Designing a minibinder against a MaoC-like domain-containing protein

How does a small helical protein grip a surface made mostly of loops? This site, on a MaoC-like domain-containing protein, mixes proline and aromatic rings with polar and charged groups. A binder has to cover the greasy parts while compensating any polar group it takes away from water.

The target sequence is: MTHSSTTISHPKDLLTMVGDDLGTSPWVEVGQDRINLFADATGDHQWIHVDVERAKQGPFGGPIAHGYLTLSLLIPLWSQILVFEELGMAVNYGLNKVRFPAPVPAGSRVRVTASLAGAEEVAGGGVQATIDAVMELEGAPKPVCIAQMVHRYYKD

The starting binder, 68 residues long, is: SKEIEWNITKEQLYKFIDIFWGEVDDDDPEAEAKMYALAKEIQATAPGLSEEDIKEMFKQLAELMASQ

Predicted complex (target, then binder):
Amino acid sequence: MTHSSTTISHPKDLLTMVGDDLGTSPWVEVGQDRINLFADATGDHQWIHVDVERAKQGPFGGPIAHGYLTLSLLIPLWSQILVFEELGMAVNYGLNKVRFPAPVPAGSRVRVTASLAGAEEVAGGGVQATIDAVMELEGAPKPVCIAQMVHRYYKD
Amino acid sequence: SKEIEWNITKEQLYKFIDIFWGEVDDDDPEAEAKMYALAKEIQATAPGLSEEDIKEMFKQLAELMASQ
Repeated sequence: MTHSSTTISHPKDLLTMVGDDLGTSPWVEVGQDRINLFADATGDHQWIHVDVERAKQGPFGGPIAHGYLTLSLLIPLWSQILVFEELGMAVNYGLNKVRFPAPVPAGSRVRVTASLAGAEEVAGGGVQATIDAVMELEGAPKPVCIAQMVHRYYKD
Repeated sequence: SKEIEWNITKEQLYKFIDIFWGEVDDDDPEAEAKMYALAKEIQATAPGLSEEDIKEMFKQLAELMASQ
């Protein structure tokens, strides 16, 4: 498995890194068992996600992941891209925009490539990072998720 | 929505997706013409589908893309 990551020693290092490629995560499989768990957790049991036999006859040729399941995978994959030597707190502050340009078939693999779109100091000695994330589907021509994440990092 | 029989290849699906996002994200002035051309392609590979059937299929596919 090949991925790339960026290791920093202090959240303020990000202030000099705007525009940088931060790395690419490992692949992760989006299996039907994961999709079913997400459906149960959210109550979203639309047939395109969980009705395997109907979905095989549908437009995608089989079940697909929820868009929000795909979005939710950003956090664990992102954690493998930007690594802090020491960190007091990381805050998932929000998102500025999210798009789902193509579906994720059950059983396929996805990964994230991320770059630093912005960084600024915030109150309490923190740094707010704006991160452009592109999630790709193995073997596919289009991304499956494009998101701009907003995180805040505090050394102490 | 209305139950339909799906007659679309993987290649045709990806063409639909490209045209759909070209219209939504970029206001592509050629989007309508591209959808018309895709509809004729699908009709050629599934001649039992009327133009109205393909229009309904495209409508439902757009709804599924929006709700995924």

No experiment backs what follows: structures and outcomes alike are computed, and every statement about binding is a prediction.

At the start, binder W6, L13, L61, L64 and M65 gather around the target's G58–F60 loop, with L64 also reaching target W47 and I48. The binder's first helix lays Y14, I17, D18 and W21 against target F100, P101, P103, P141 and K142. Each step makes substitutions in the binder and is compared with the running best.

Step 1. We begin with S50T, at a loop serine that has no lasting contact with the target. The calculation is indifferent, and we keep the starting design. The threonine finds no partner either, although binder Y14 now touches target K142.

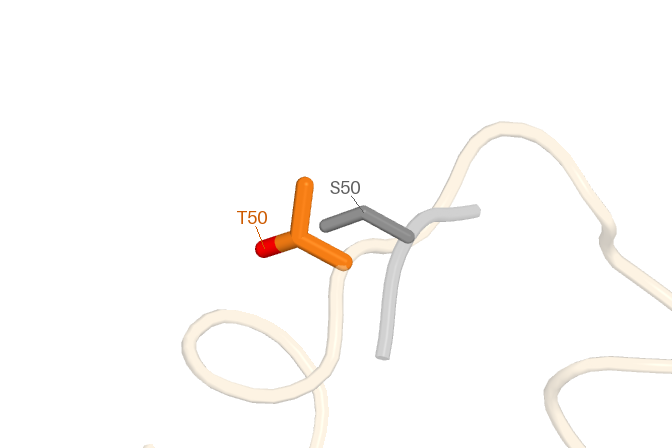
S50T, with no target residue near enough to draw; in the close-ups, old side chains are gray, new ones orange and target residues blue. The close-ups each come from a single predicted structure, whose polar contacts are dashed; the text follows the consensus of the predictions, so the two can differ.

Step 2. Next comes Y14F+D25Y+L61Y+S67Y. Binder Y14 and L61 rest on target P141 and P59, while D25 and S67 graze target R99 and Q46. The set is strongly disfavored. No reliable pose emerges; three new aromatic rings may crowd the interface, but we cannot single one out.

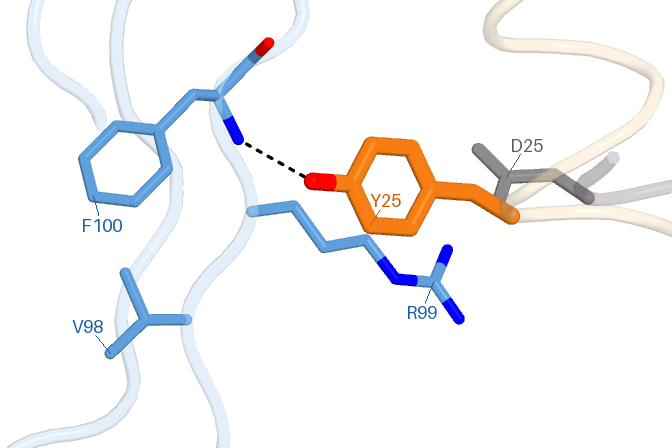
D25Y with target V98, R99 and F100.

Step 3. In I8M+D25Q+S67Q+Q68I, all four original residues make only faint contacts: I8 with target P59, D25 with R99, S67 with Q46, and Q68 with a pocket including target G67 and F100. The calculation disfavors the combination and cannot place it confidently. Perhaps isoleucine suits the pocket's backbone groups less well than an amide does.

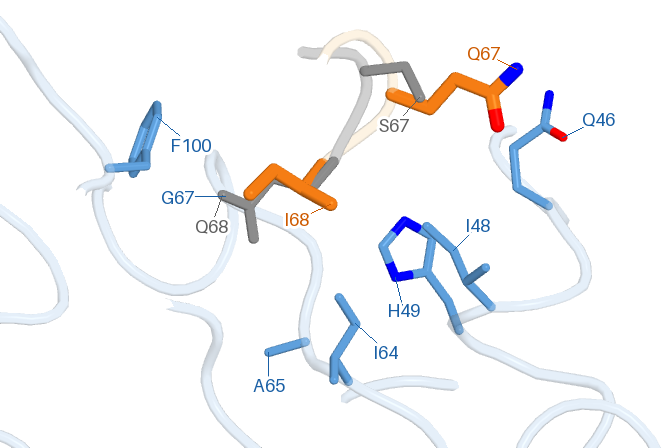
Q68I and S67Q with target residues including Q46, G67 and F100.

Step 4. E3L+D25Q removes two acids that brush target arginines, E3 near R54 and D25 near R99. This pair is disfavored. Its pose is uncertain, though lost electrostatic attraction is a plausible reason, since opposite charges act even without close contact.

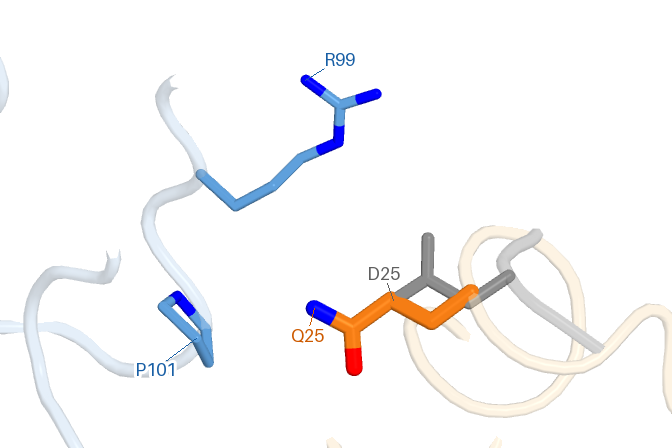
D25Q with target R99 and P101.

Step 5. I8L moves the branch point of a loop side chain that just reaches target P59. The calculation has no real preference, so the running best stands. Leucine makes the same glancing contact, suggesting that either shape fits here.

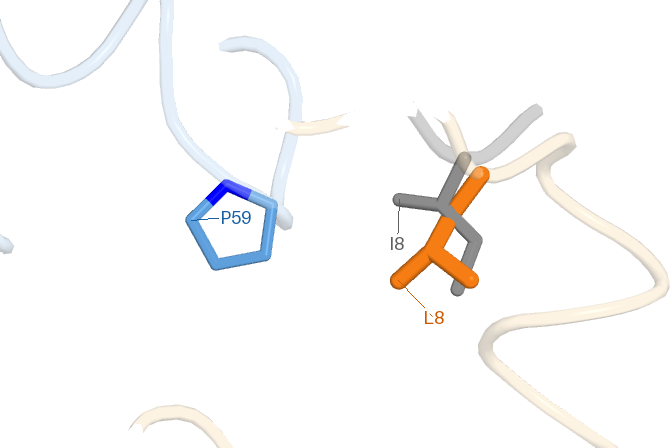
I8L with target P59.

Step 6. G22A adds a methyl group in the first helix, where glycine has no regular target partner. The result is a tie, and the substitution is set aside. Alanine generally stabilizes helices relative to glycine, but here it reaches nothing on the target.

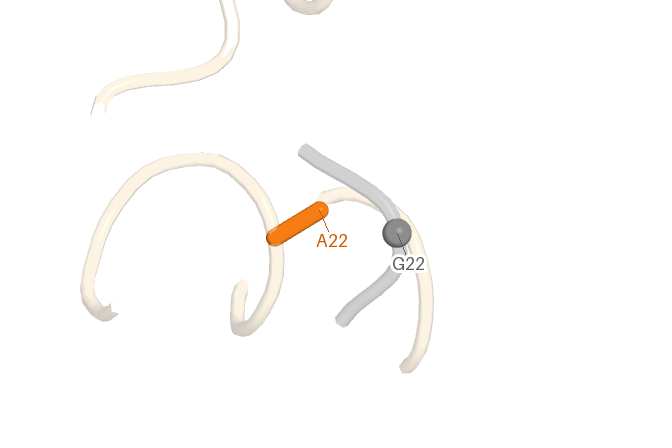
G22A, with no target residue near enough to draw.

Step 7. Now consider W6K+L13F+M65L+S67R. Binder W6 covers target G58 and P59, L13 and M65 lie against target F60, and S67 skims target Q46. The variant is disfavored, with no dependable pose to inspect. Altering three hydrophobic contacts around one loop may spoil their joint fit.

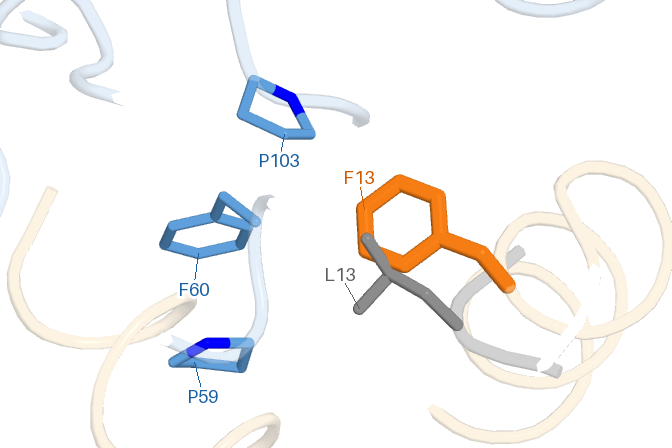
L13F with target P59, F60 and P103.

Step 8. With I8L+I17L+D26N+S67Q, the main contact at stake is binder I17 on target P103. I8 and S67 lightly touch target P59 and Q46, and D26 has no partner. The calculation finds little difference, and nothing is retained. L17 moves to target A102, L8 leaves P59, N26 stays unpaired, and Q67 grazes target D44, Q46 and H49. Binder Y14 also reaches target K142. These shifts may be minor or may cancel.

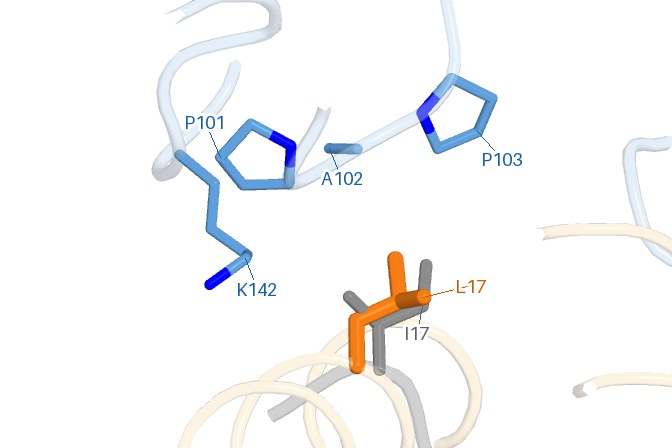
I17L with target P101, A102, P103 and K142.

Step 9. I8V+L13P+I17L+L61N changes the residues facing target P59 (I8, faintly, and L61), F60 (L13) and P103 (I17). It is heavily disfavored, and its placement is unreliable. Proline tends to break a helix, and asparagine puts a polar group against a nonpolar ring; either could be responsible.

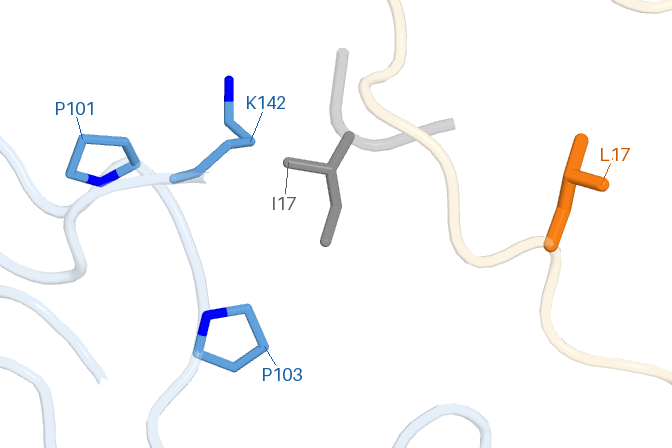
I17L overlaid on the earlier design's pose, with target P101, P103 and K142.

Step 10. E5K+I17L pairs a charge reversal at a loop position lacking target contacts with replacement of the isoleucine on target P103. The calculation favors it, and it becomes the running best. K5 has no partner, L17 settles on target A102, and binder Y14 and W21 add contacts with target K142 and R99, respectively. The first helix may sit better, but I17L also appeared in the neutral step 8, so we cannot credit it alone.

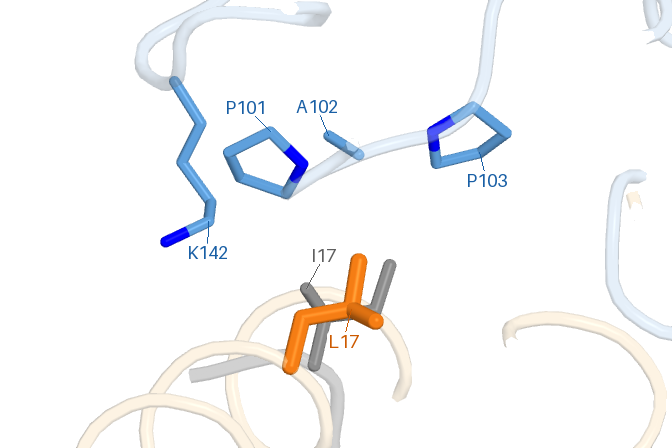
I17L with target P101, A102, P103 and K142.

Step 11. In the running best, binder D25 forms a salt bridge with target R99, and S67 hydrogen-bonds to target Q46. D25S+S67P replaces both. It is sharply disfavored and gives no trustworthy pose. Serine lacks the charge for the bridge, while proline lacks a hydroxyl and may distort the end of the third helix.

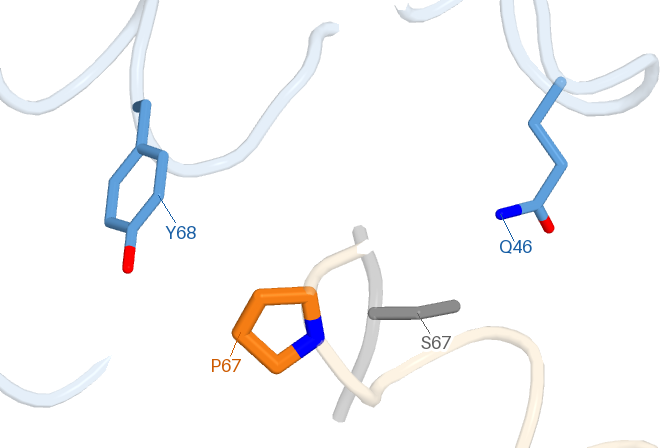
S67P with target Q46 and Y68.

Step 12. E11A+G22A+A44K+S50T changes four residues, none in sustained contact with the target. The set is favored, and all four carry forward. The new side chains also stay clear of the target, and binder W21 loses its contact with target R99, so contacts do not explain the gain. Helix stability or a more positive net charge might contribute; G22A and S50T were each neutral alone.

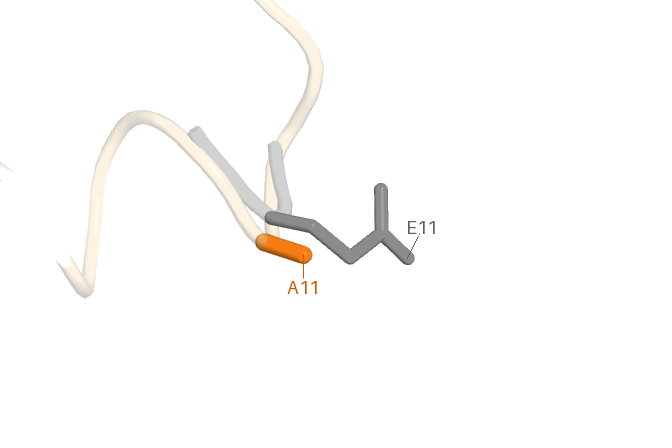
E11A, with no target residue near enough to draw.

Step 13. Binder W21 lies on target P101 and hydrogen-bonds to its backbone, while L61 covers target P59 and F60. We now try W21L+L61F. The calculation strongly disfavors it. L21 touches target P101 and K142 without the hydrogen bond, and F61 keeps leucine's partners. Binder W6 gains a backbone bond to target Q57 and L17 reaches target P103, but I8 leaves P59 and the D25 bridge to target R99 disappears. The larger ring may nudge the binder out of register, though neither substitution is isolated.

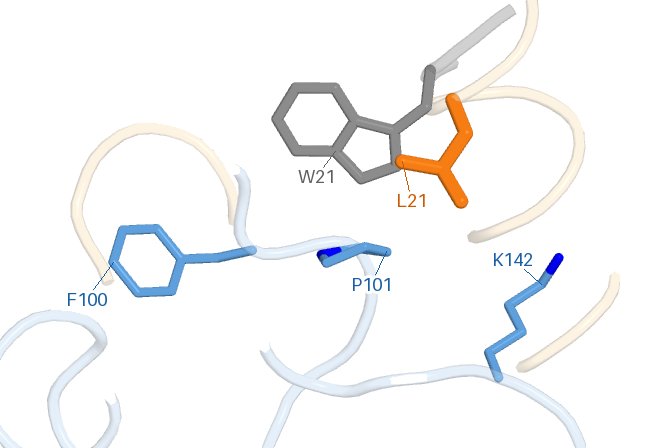
W21L with target F100, P101 and K142.

Step 14. L61N alone replaces the leucine on target P59 and F60 with an amide of similar size. It is disfavored by a wide margin. Asparagine holds no steady contact, the binder shifts, and I8 loses target P59. These two rings apparently need a nonpolar partner to anchor the pose.

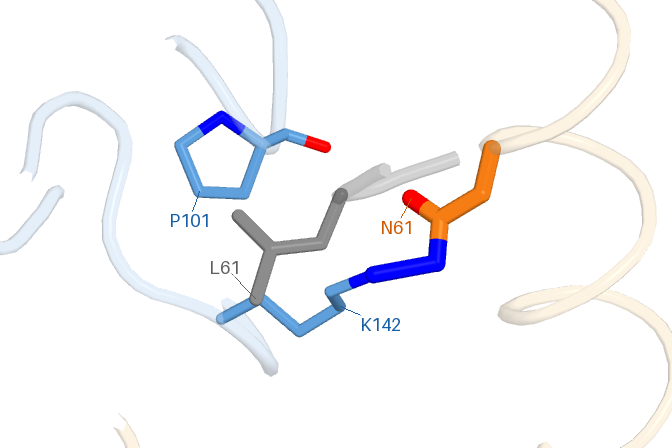
L61N, with the old binder overlaid on the new pose, and target P101 and K142.

Step 15. W21E puts an acid in place of the tryptophan that contacts target P101 and bonds to its backbone. This is favored by the calculation and joins the running best. E21 forms a salt bridge with target K142, and binder M65 gains target A102 and P103. Charge pairing, perhaps with closer seating of the third helix, seems to outweigh the lost ring.

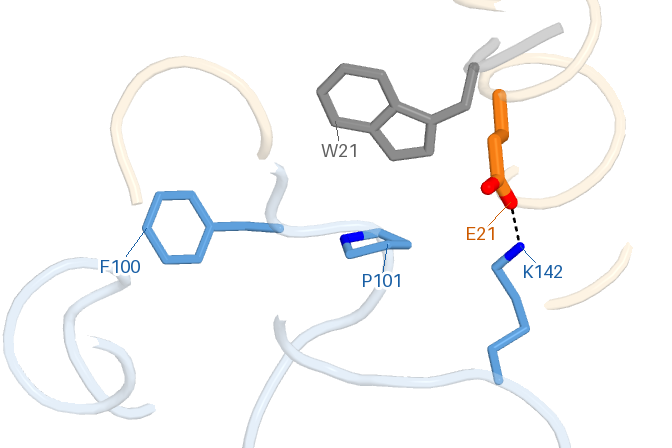
W21E with target F100, P101 and K142.

Step 16. L61Q offers a longer amide where leucine meets target P59 and F60. The calculation disfavors it severely and finds no convincing pose. Taken with asparagine, this suggests that extra reach cannot make up for polarity here.

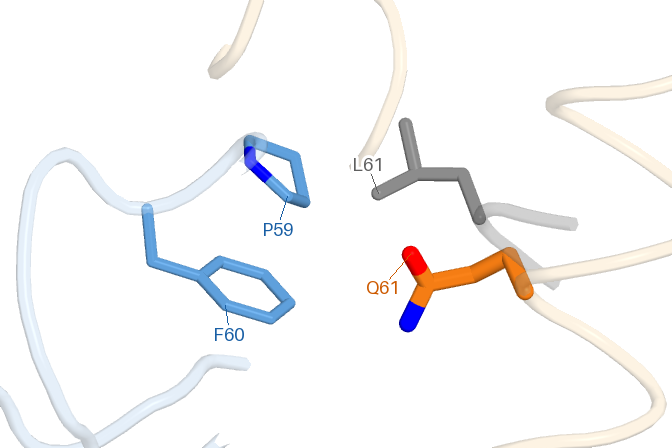
L61Q overlaid on the earlier design's pose, with target P59 and F60.

Step 17. Y14S+S67Q alters the tyrosine lying on target P141 and K142, and the serine that bonds to target Q46 through both side chain and backbone. The pair is strongly disfavored. S14 loses its partners, Q67 keeps only the side-chain bond, and binder L61 slips off target F60. The missing ring is the likelier cause, since S67Q was tolerated within step 8, albeit on an earlier design.

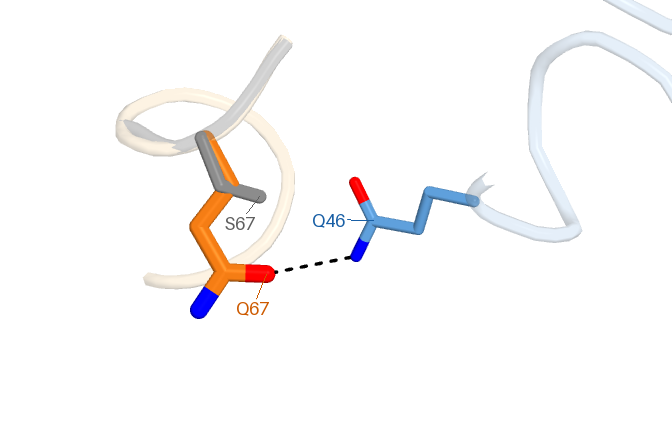
S67Q with target Q46.

Step 18. Y14F removes just the hydroxyl from the ring on target P141 and K142. The calculation disfavors it. Phenylalanine keeps both partners, so contacts leave the loss unexplained; the hydroxyl may suit a partly wet edge beside the lysine.

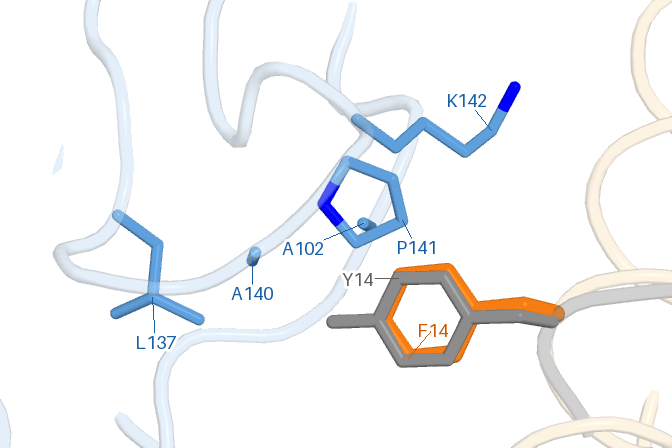
Y14F with target A102, L137, A140, P141 and K142.

Step 19. In L13I+D18N+D25Y+Q68T, L13 starts on target F60, D18 and D25 pair with target K142 and R99, and Q68 bonds to the backbones of target G67 and F100. The combination is disfavored. I13 adds target P59, N18 hydrogen-bonds to K142, Y25 lies along R99 and bonds to the F100 backbone, and T68 keeps only its G67 bond. Binder E21 and D26 pick up R99, but I8 leaves P59, and L64 and M65 leave F60. The new contacts apparently fail to repay the two original salt bridges and the looser hydrophobic cluster.

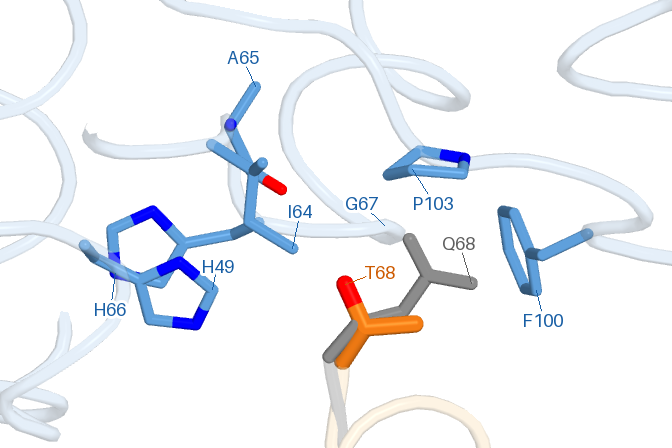
Q68T with target residues including H49, G67 and F100.

The overall best is the design from step 15, carrying E5K+E11A+I17L+W21E+G22A+A44K+S50T. The calculation strongly favors it over the start and models its interface with confidence.

Its sequence is: SKEIKWNITKAQLYKFLDIFEAEVDDDDPEAEAKMYALAKEIQKTAPGLTEEDIKEMFKQLAELMASQ

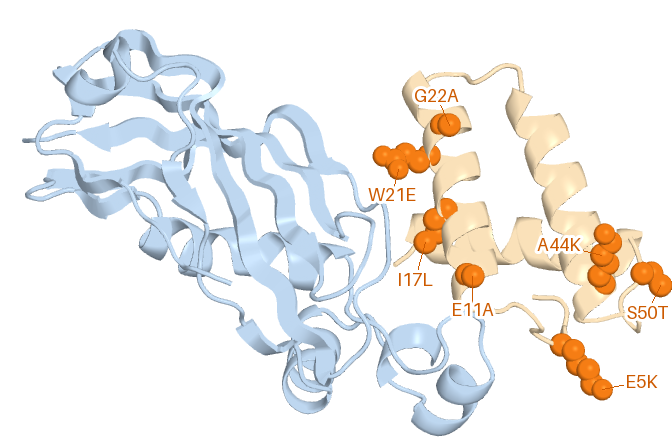
The final complex, with the target pale blue, the binder pale orange and side chains that differ from the start as orange spheres.

So what does this target want? The predictions favor a hydrophobic cluster around target P59 and F60, built from binder W6, I8, L13, L61, L64 and M65. The evidence is clearest for leucine at 61, where both amides are strongly disfavored and aromatics appear only in disfavored combinations.

Along the first helix, they favor tyrosine at 14 against target P141 and K142, and glutamate at 21 beside K142. The best design also has leucine at 17 on target A102, and aspartates at 18 and 25 pairing with K142 and R99. At the tail, small polar S67 and the amide of Q68 bond to target Q46 and the F100 backbone. None of these last five positions is tested alone, so their preferences are less certain.

On this computed evidence, avoid polar residues at 61, trimming the tyrosine at 14 and, more tentatively, removing the acids that face the target's basic residues or putting proline into the helices.